# A nanobody against the 8.4 kDa Cro protein

The target is the 8.4 kDa Cro protein, with this sequence: MNEVTFGEVIKSVRVSVVADVCGLTPKAIYKWLERGSLPRTEFTGETEYADKIAKASGGKYSAAQIRRIGKQQFVM

The binder is a nanobody (VHH), which starts as: QVQLVETGGGLVQPGGSLRLSCTASGFTFARSTMNWVRQAPGKGLEWLSGIGHKGNHPYYVDSVKGRFTISRDNAKNTLYLQMNSLQPDDTAVYFCARNSPGGREDPDELAYWGQGTQVTVSS

Predicted starting complex, target first:
């Protein structure tokens, strides 16, 4: 099965669009790309970035898919 | 001004339990994502667990999942960490930390920290 990577999803939607719909600066999105993951706030239930990215993708990617491929180990 | 004060640390035997508390002031605690982080002697910081105000879904690193429980009492402006089945490797200074408000450049930034409380697990 060909699984798209987190970085490929973000680049497909475009960094500037992701930043805008999430209410973040592009610097935040580049940090996500560097580590290959969404922030910890997504998994503690504080934020809904995956839902916003999914909507911005026109439904090409689901929120559940984005969270799955964007999960990381939380190391400081 | 933001203030976080951890209490409840101490010496405990392997297999024992401790409950840590973190009392918060100077910000709207009930609207803040709160975290526990530890630092073992001579080691780096290790994020352990977080809890958001909107979700009732605390999140844990795998090494403590099932043994530690994060909780909060917003009426008392207090964050808790119940630690069970403690082992020597859990020996560390434990810090309460708050996410930066409006973290538009780094949503995961922890800008406000308590002084920490020492937990020592030793026979």
């Amino acid at each position: 099965m060909n699984e798209v990577t987190f970085g490929e999803v973000i680049k497909s939607v475009r960094v500037s669009v992701v930043a805008d719909v999430c209410g973040l600066t592009p610097k935040a999105i580049y940090k996500w790309l560097e580590r290959g993951s969404l922030p910890r706030t997504e998994f503690t239930g504080e934020t809904e970035y995956a839902d916003k990215i999914a909507k911005a993708s026109g439904g090409k990617y689901s929120a559940a898919q984005i969270r799955r491929i964007g999960k990381q180990q939380f190391v400081m | 001004q933001v203030q976080l004060v951890e209490t409840g640390g101490g010496l405990v035997q392997p297999g024992g339990s401790l409950r840590l508390s973190c009392t918060a002031s100077g910000f709207t605690f009930a609207r803040s994502t709160m975290n526990w982080v530890r630092q073992a002697p001579g080691k780096g910081l290790e994020w352990l667990s977080g809890i958001g105000h909107k979700g009732n879904h605390p999140y844990y690193v795998d090494s403590v999942k099932g043994r530690f429980t994060i909780s909060r009492d917003n009426a008392k402006n207090t964050l808790y960490l119940q630690m069970n089945s403690l082992q020597p490797d859990d020996t560390a200074v434990y810090f309460c930390a708050r996410n930066s408000p409006g973290g538009r450049e780094d949503p995961d930034e922890l800008a406000y920290w308590g002084q920490g409380t020492q937990v020592t697990v030793s026979s």

Residues are numbered sequentially along each chain, not by an antibody scheme. The site on the target includes a loop from Gly23 to Thr25, a helix carrying Lys27, Lys31 and Arg35, a stretch from Pro39 to Tyr49, and the C-terminal tail. All structures and binding effects described here are computed predictions, and none has been measured. Each variant is compared with the parent, meaning the best design so far.

## CDR3 at the basic helix and CDR2 near the tail

D106W, in the binder's CDR3, reduces predicted binding. Asp106 lies against the target's Lys31 and forms a salt bridge with it. Tryptophan cannot supply the negative charge, which may explain the loss, although the variant has no reliable pose to inspect. Asp106 stays.

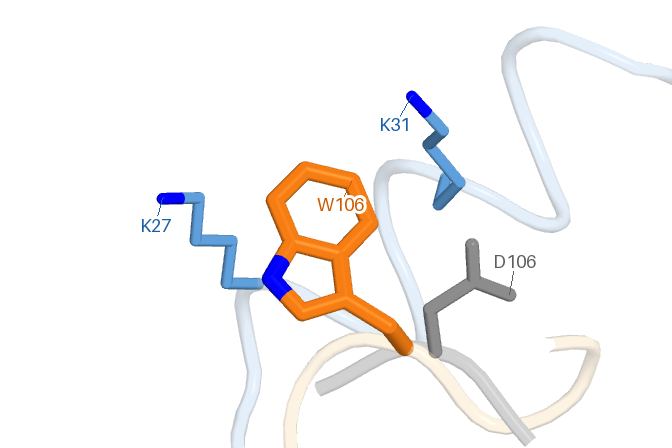
D106W is shown with the old side chain in gray, the new one in orange, and the target's Lys27 and Lys31 in blue. Dashes in these pictures mark polar contacts in a single prediction; only those that persist from model to model count as bonds in the text.

Y59R, in CDR2, is predicted to be very damaging. Tyr59 rests against the target's Phe43, Thr44, Lys71 and Phe74. The arginine cannot be placed with confidence, but a flexible cation probably suits this partly aromatic, partly basic surface less well than a ring does. The parent keeps its tyrosine.

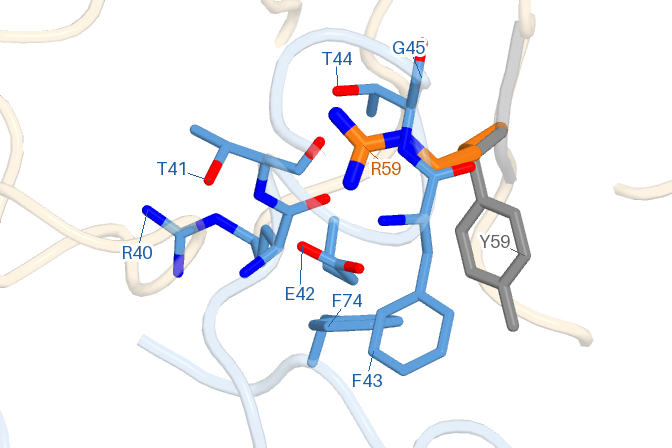
Y59R is laid onto the parent's pose, beside target residues Arg40 to Gly45 and Phe74.

## Around the target's Glu46 and Leu24

With H53Y, predicted binding is greatly improved. His53, in CDR2, hydrogen-bonds to the target's Glu46 through its backbone. Tyr53 keeps that bond and also packs against the glutamate, so the larger ring seems to add contact without disturbing the backbone. This variant becomes the parent.

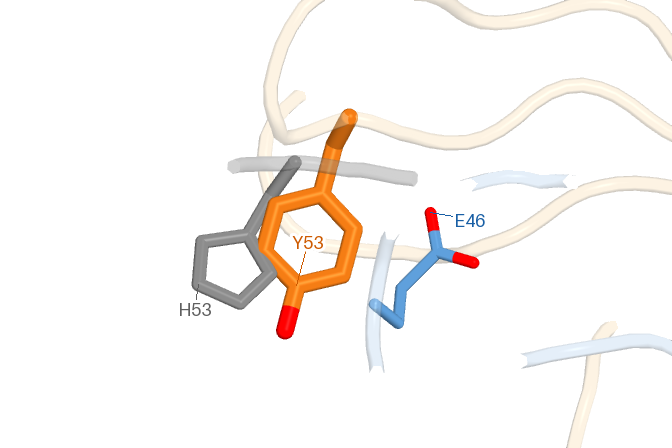
H53Y is shown beside the target's Glu46.

G103S, in CDR3, ranks better and is carried forward. Glycine and serine both only graze the target's Leu24, so the contacts do not explain the gain. Serine allows fewer backbone conformations and may steady the loop.

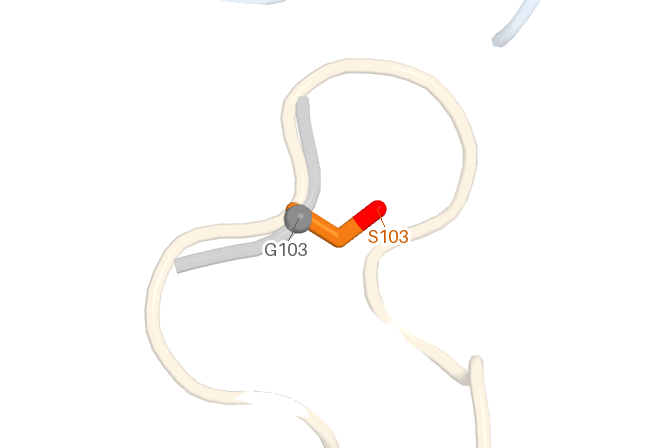
G103S is shown with no target residue close enough to draw.

The predicted effect of R104F is strongly negative. The binder's Arg104 hydrogen-bonds to the backbone of the target's Gly23, and its own backbone pairs with that of Thr25. A phenyl ring cannot make the first bond, and the pose is too uncertain to say whether the second survives. The change is dropped.

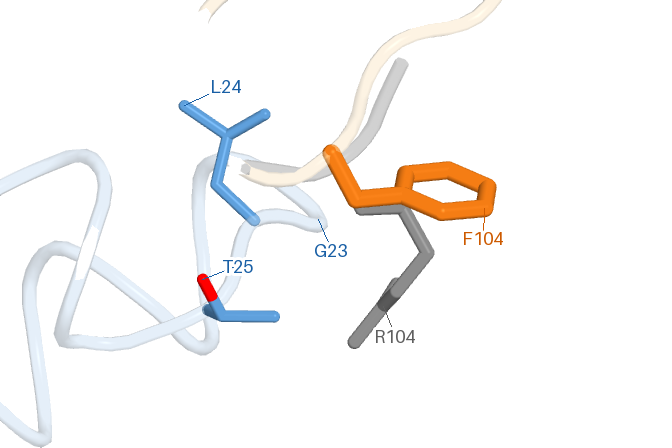
R104F is shown with the target's Gly23, Leu24 and Thr25.

P107V makes predicted binding much weaker. The binder's Pro107 nestles among the target's Leu24, Pro39 and Tyr49, while the valine variant has no dependable pose. Since valine is also small and hydrophobic, proline's ring shape or its restraint of the backbone is probably what matters. Pro107 remains.

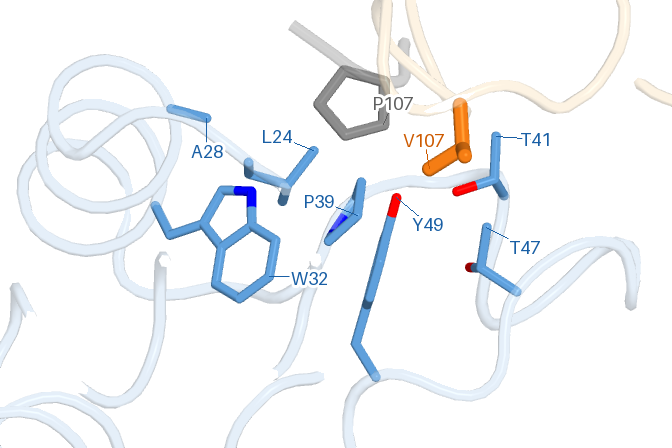
P107V is laid onto the parent's pose, among target residues including Leu24, Trp32, Pro39 and Tyr49.

S103M ranks worse, so the binder retains Ser103. Methionine, though longer, makes only the same glancing contact with the target's Leu24. The contacts again offer no explanation, but serine's lead over both glycine and methionine suggests a preference for a small polar side chain.

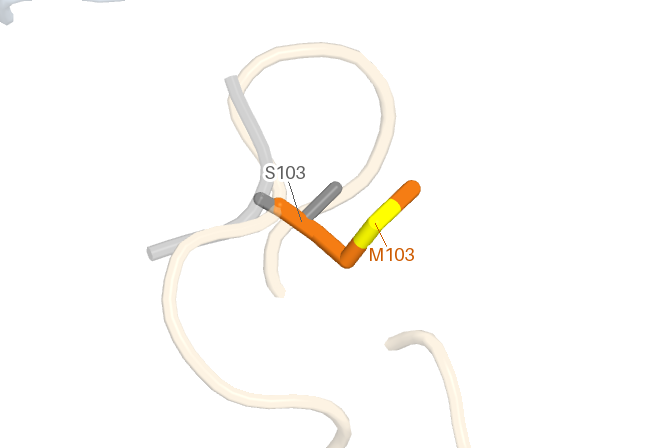
S103M is shown without target residues, as none lies near enough.

R104K leaves predicted binding essentially unchanged, and the parent keeps arginine. Lysine preserves the backbone pairing with the target's Thr25 but loses the hydrogen bond to Gly23. That bond therefore looks dispensable, at least when the side chain remains long and positively charged.

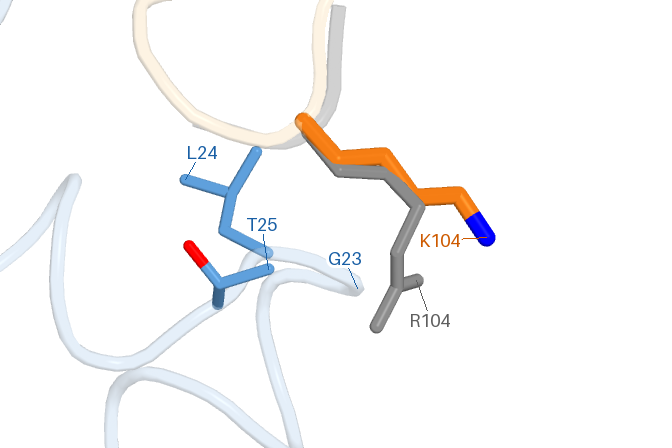
R104K is shown next to the target's Gly23, Leu24 and Thr25.

R104I is predicted to be highly damaging and is not kept. Isoleucine loses the bond to the target's Gly23, but packs against Leu24 and Thr25 and adds a backbone hydrogen bond to Thr25. Elsewhere, the binder's Lys54 gains a backbone hydrogen bond to the target's Glu46, while the binder's Thr33 stops packing there. The binder's Asp108 gains a salt bridge with the target's Arg40 and loses its bond to the Thr41 backbone. A branched, uncharged residue may shift how the whole nanobody sits, at a cost the new contacts do not repay.

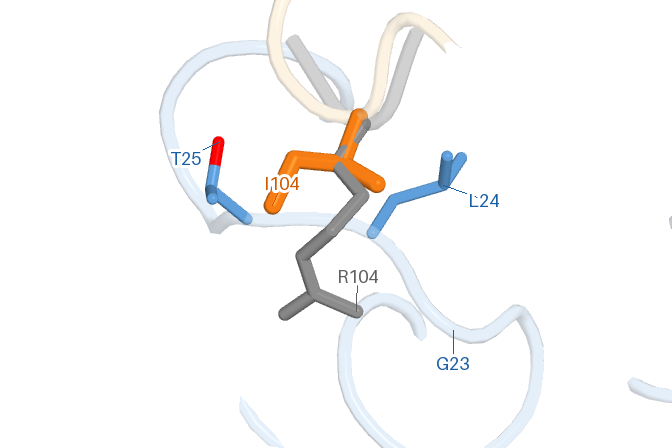
R104I is shown against the target's Gly23, Leu24 and Thr25.

## CDR2 beside the target's Thr44, and the acidic residues of CDR3

H57I gives stronger predicted binding and joins Tyr53 and Ser103 in the parent. Both histidine and isoleucine lie against the target's Thr44, so no new contact accounts for the gain. An aliphatic side chain may simply fit the threonine's methyl group better.

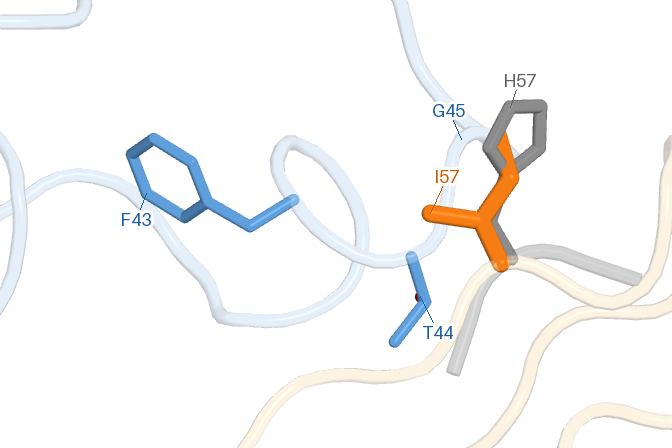
H57I is shown with the target's Phe43, Thr44 and Gly45.

For E105G, the predicted effect is negative. The binder's Glu105 lies along the target's Thr25 and Lys27 and forms a salt bridge with the lysine. Glycine only brushes Thr25, Ala28 and Lys31. New packing between the binder's Trp47 and the target's Phe74 apparently cannot make up for the lost side chain, and Glu105 stays.

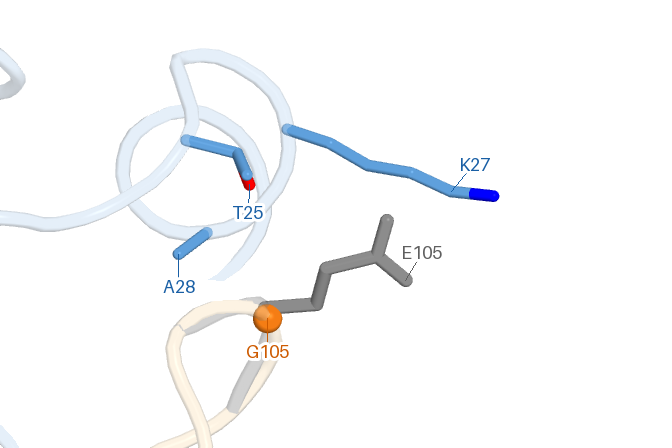
E105G is shown near the target's Thr25, Lys27 and Ala28.

D108Q sharply reduces predicted binding. The binder's Asp108 forms a salt bridge with the target's Arg35, packs against Pro39 and Arg40, and hydrogen-bonds to the backbones of Arg40 and Thr41. Its own backbone also bonds to Arg40. Glutamine keeps most of this but loses the links to Arg35 and Thr41, while the binder's Lys54 gains a bond to the target's Glu46 backbone. The pocket appears to need a short, charged side chain, and aspartate is retained.

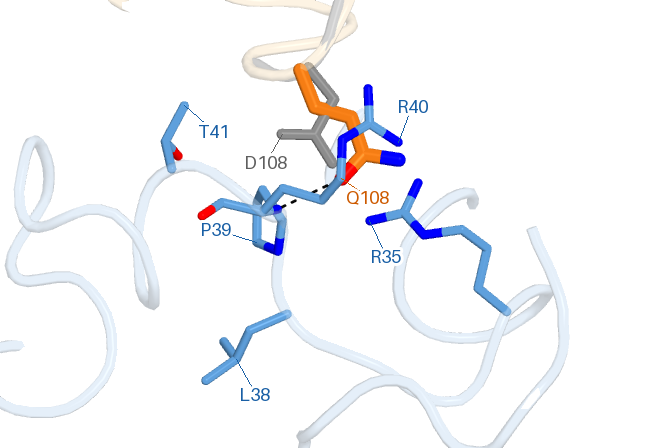
D108Q is shown with the target's Arg35 and Leu38 to Thr41.

G52H ranks far worse and is set aside. The binder's Gly52 scarcely reaches the target's Thr44 and Glu46, whereas histidine presses against Gly45 and Glu46. The binder's Trp47 and Tyr59 also gain contact with the target's Thr44, and its Val61 with Phe74. However, the binder's Thr33 and Tyr53 both lose their hydrogen bonds to Glu46, and Tyr53 loses its packing too. Glycine probably leaves the room that lets these neighbors hold the glutamate.

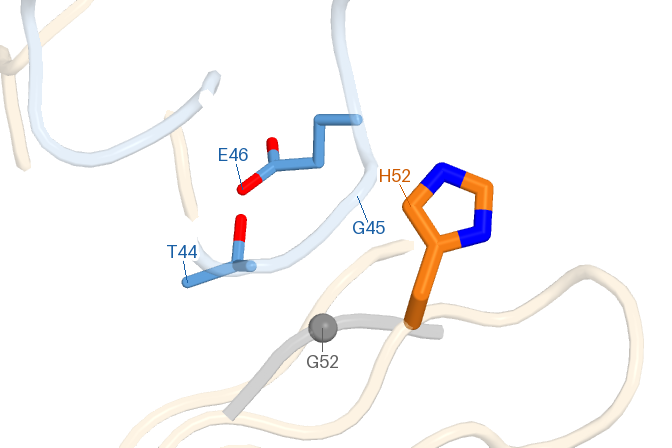
G52H is shown beside the target's Thr44, Gly45 and Glu46.

## Backbone bonds at the target's Thr25, Arg40 and Glu46

Predicted binding is much weaker with R104G, so the parent stands. Glycine keeps the backbone pairing with the target's Thr25 and adds another bond to it, but gives up the Gly23 bond and the packing that arginine makes against Thr25 in this parent. The neighboring Glu105 loses its Thr25 contact and its Lys27 salt bridge, which suggests a loosened loop. Farther away, the binder's Thr33 no longer packs against Glu46, although its Asp108 gains a salt bridge with Arg40.

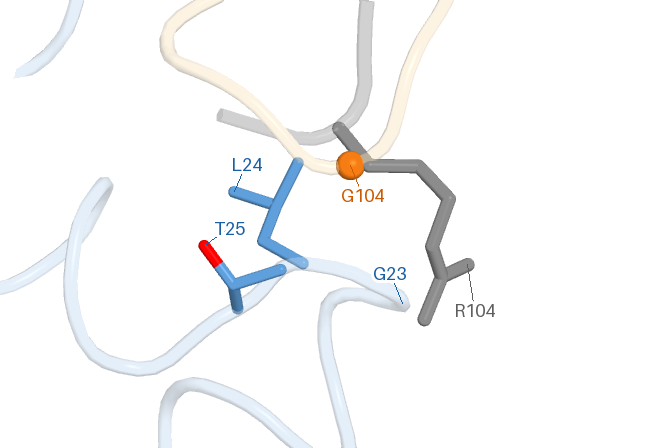
R104G is shown with target residues Gly23, Leu24 and Thr25.

R104I, now made in the parent carrying Ile57, reduces predicted binding, though less severely than before. Isoleucine again trades the bond to the target's Gly23 for contact with Leu24 and an extra bond to Thr25. The target's Arg40 gains a salt bridge with the binder's Asp108 but loses contact with its Tyr59. Arg104 stays. Only lysine has matched it, which points to length and positive charge as the useful properties.

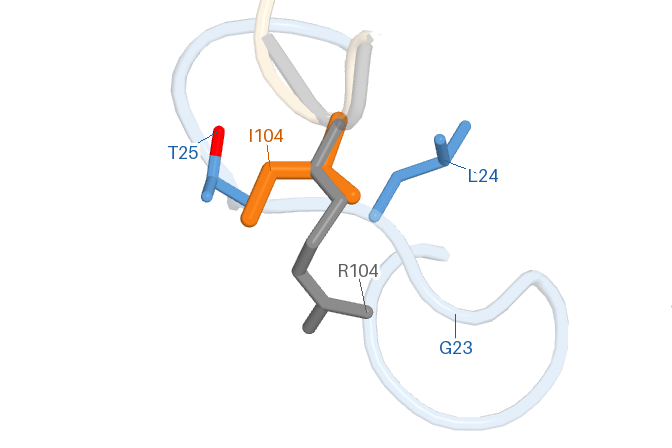
R104I is shown in the Ile57 parent, with the target's Gly23, Leu24 and Thr25.

D108G has a strongly negative predicted effect and is discarded. Of aspartate's contacts, only the bond from its backbone to the target's Arg40 remains, and the binder's Tyr59 also loses touch with Arg40. The binder's Val37, Trp47 and Leu110 gain packing against the target's Met76, which evidently does not compensate. As with glutamine, the missing carboxylate is the likely cause.

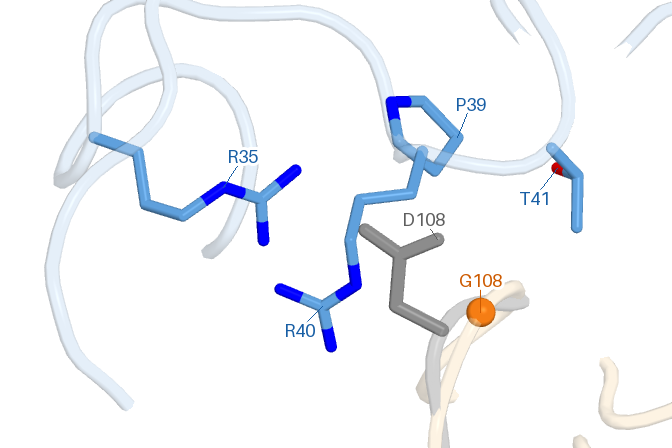
D108G is shown with the target's Arg35, Pro39, Arg40 and Thr41.

Y53R ranks far worse than the parent. Tyr53 provides packing and a backbone hydrogen bond to the target's Glu46, whereas arginine makes no lasting contact with the target. The binder's Tyr59 also comes away from the target's Arg40. An opposite charge nearby does not guarantee a salt bridge, and this position seems better served by a ring. Tyr53 is kept.

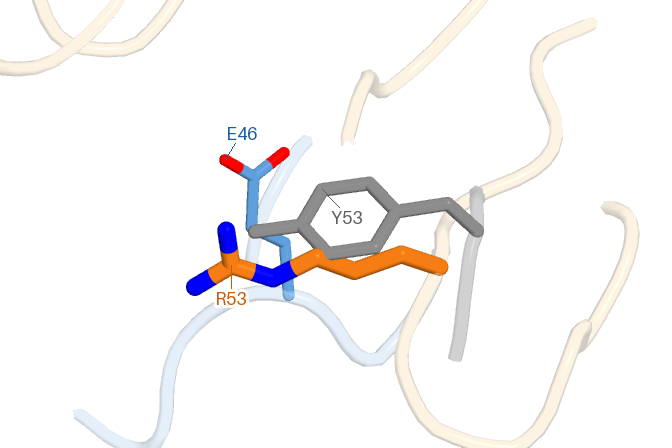
Y53R is shown next to the target's Glu46.

## The interface as a whole

The best design is H53Y/H57I/G103S, which ranks far better than the start and has a confidently predicted interface. Its sequence is: QVQLVETGGGLVQPGGSLRLSCTASGFTFARSTMNWVRQAPGKGLEWLSGIGYKGNIPYYVDSVKGRFTISRDNAKNTLYLQMNSLQPDDTAVYFCARNSPGSREDPDELAYWGQGTQVTVSS

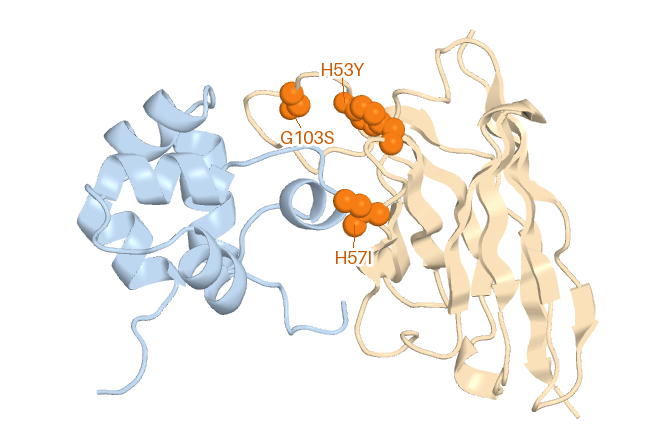
The final complex is shown with the target in pale blue, the binder in pale orange, and the side chains of H53Y/H57I/G103S as orange spheres.

The predictions favor a CDR3 that meets the target's basic helix with acids: Glu105 for Lys27, Asp106 for Lys31, and especially Asp108 for Arg35 and the nearby backbone. In the same loop they favor proline at 107, arginine or lysine at 104, and a small serine at 103.

In CDR2, they favor tyrosine at 53, which holds the target's Glu46 together with Thr33 of CDR1, and glycine at 52 to leave room. Isoleucine suits position 57 against the target's Thr44, and tyrosine suits 59 against its Arg40, Phe43 and Lys71.

The changes to avoid are removing the CDR3 acids or proline, adding bulk at 52 or 103, placing arginine at 53 or 59, and putting glycine or a hydrophobic residue at 104. New contacts tend not to improve predicted binding when they come at the expense of established salt bridges and hydrogen bonds.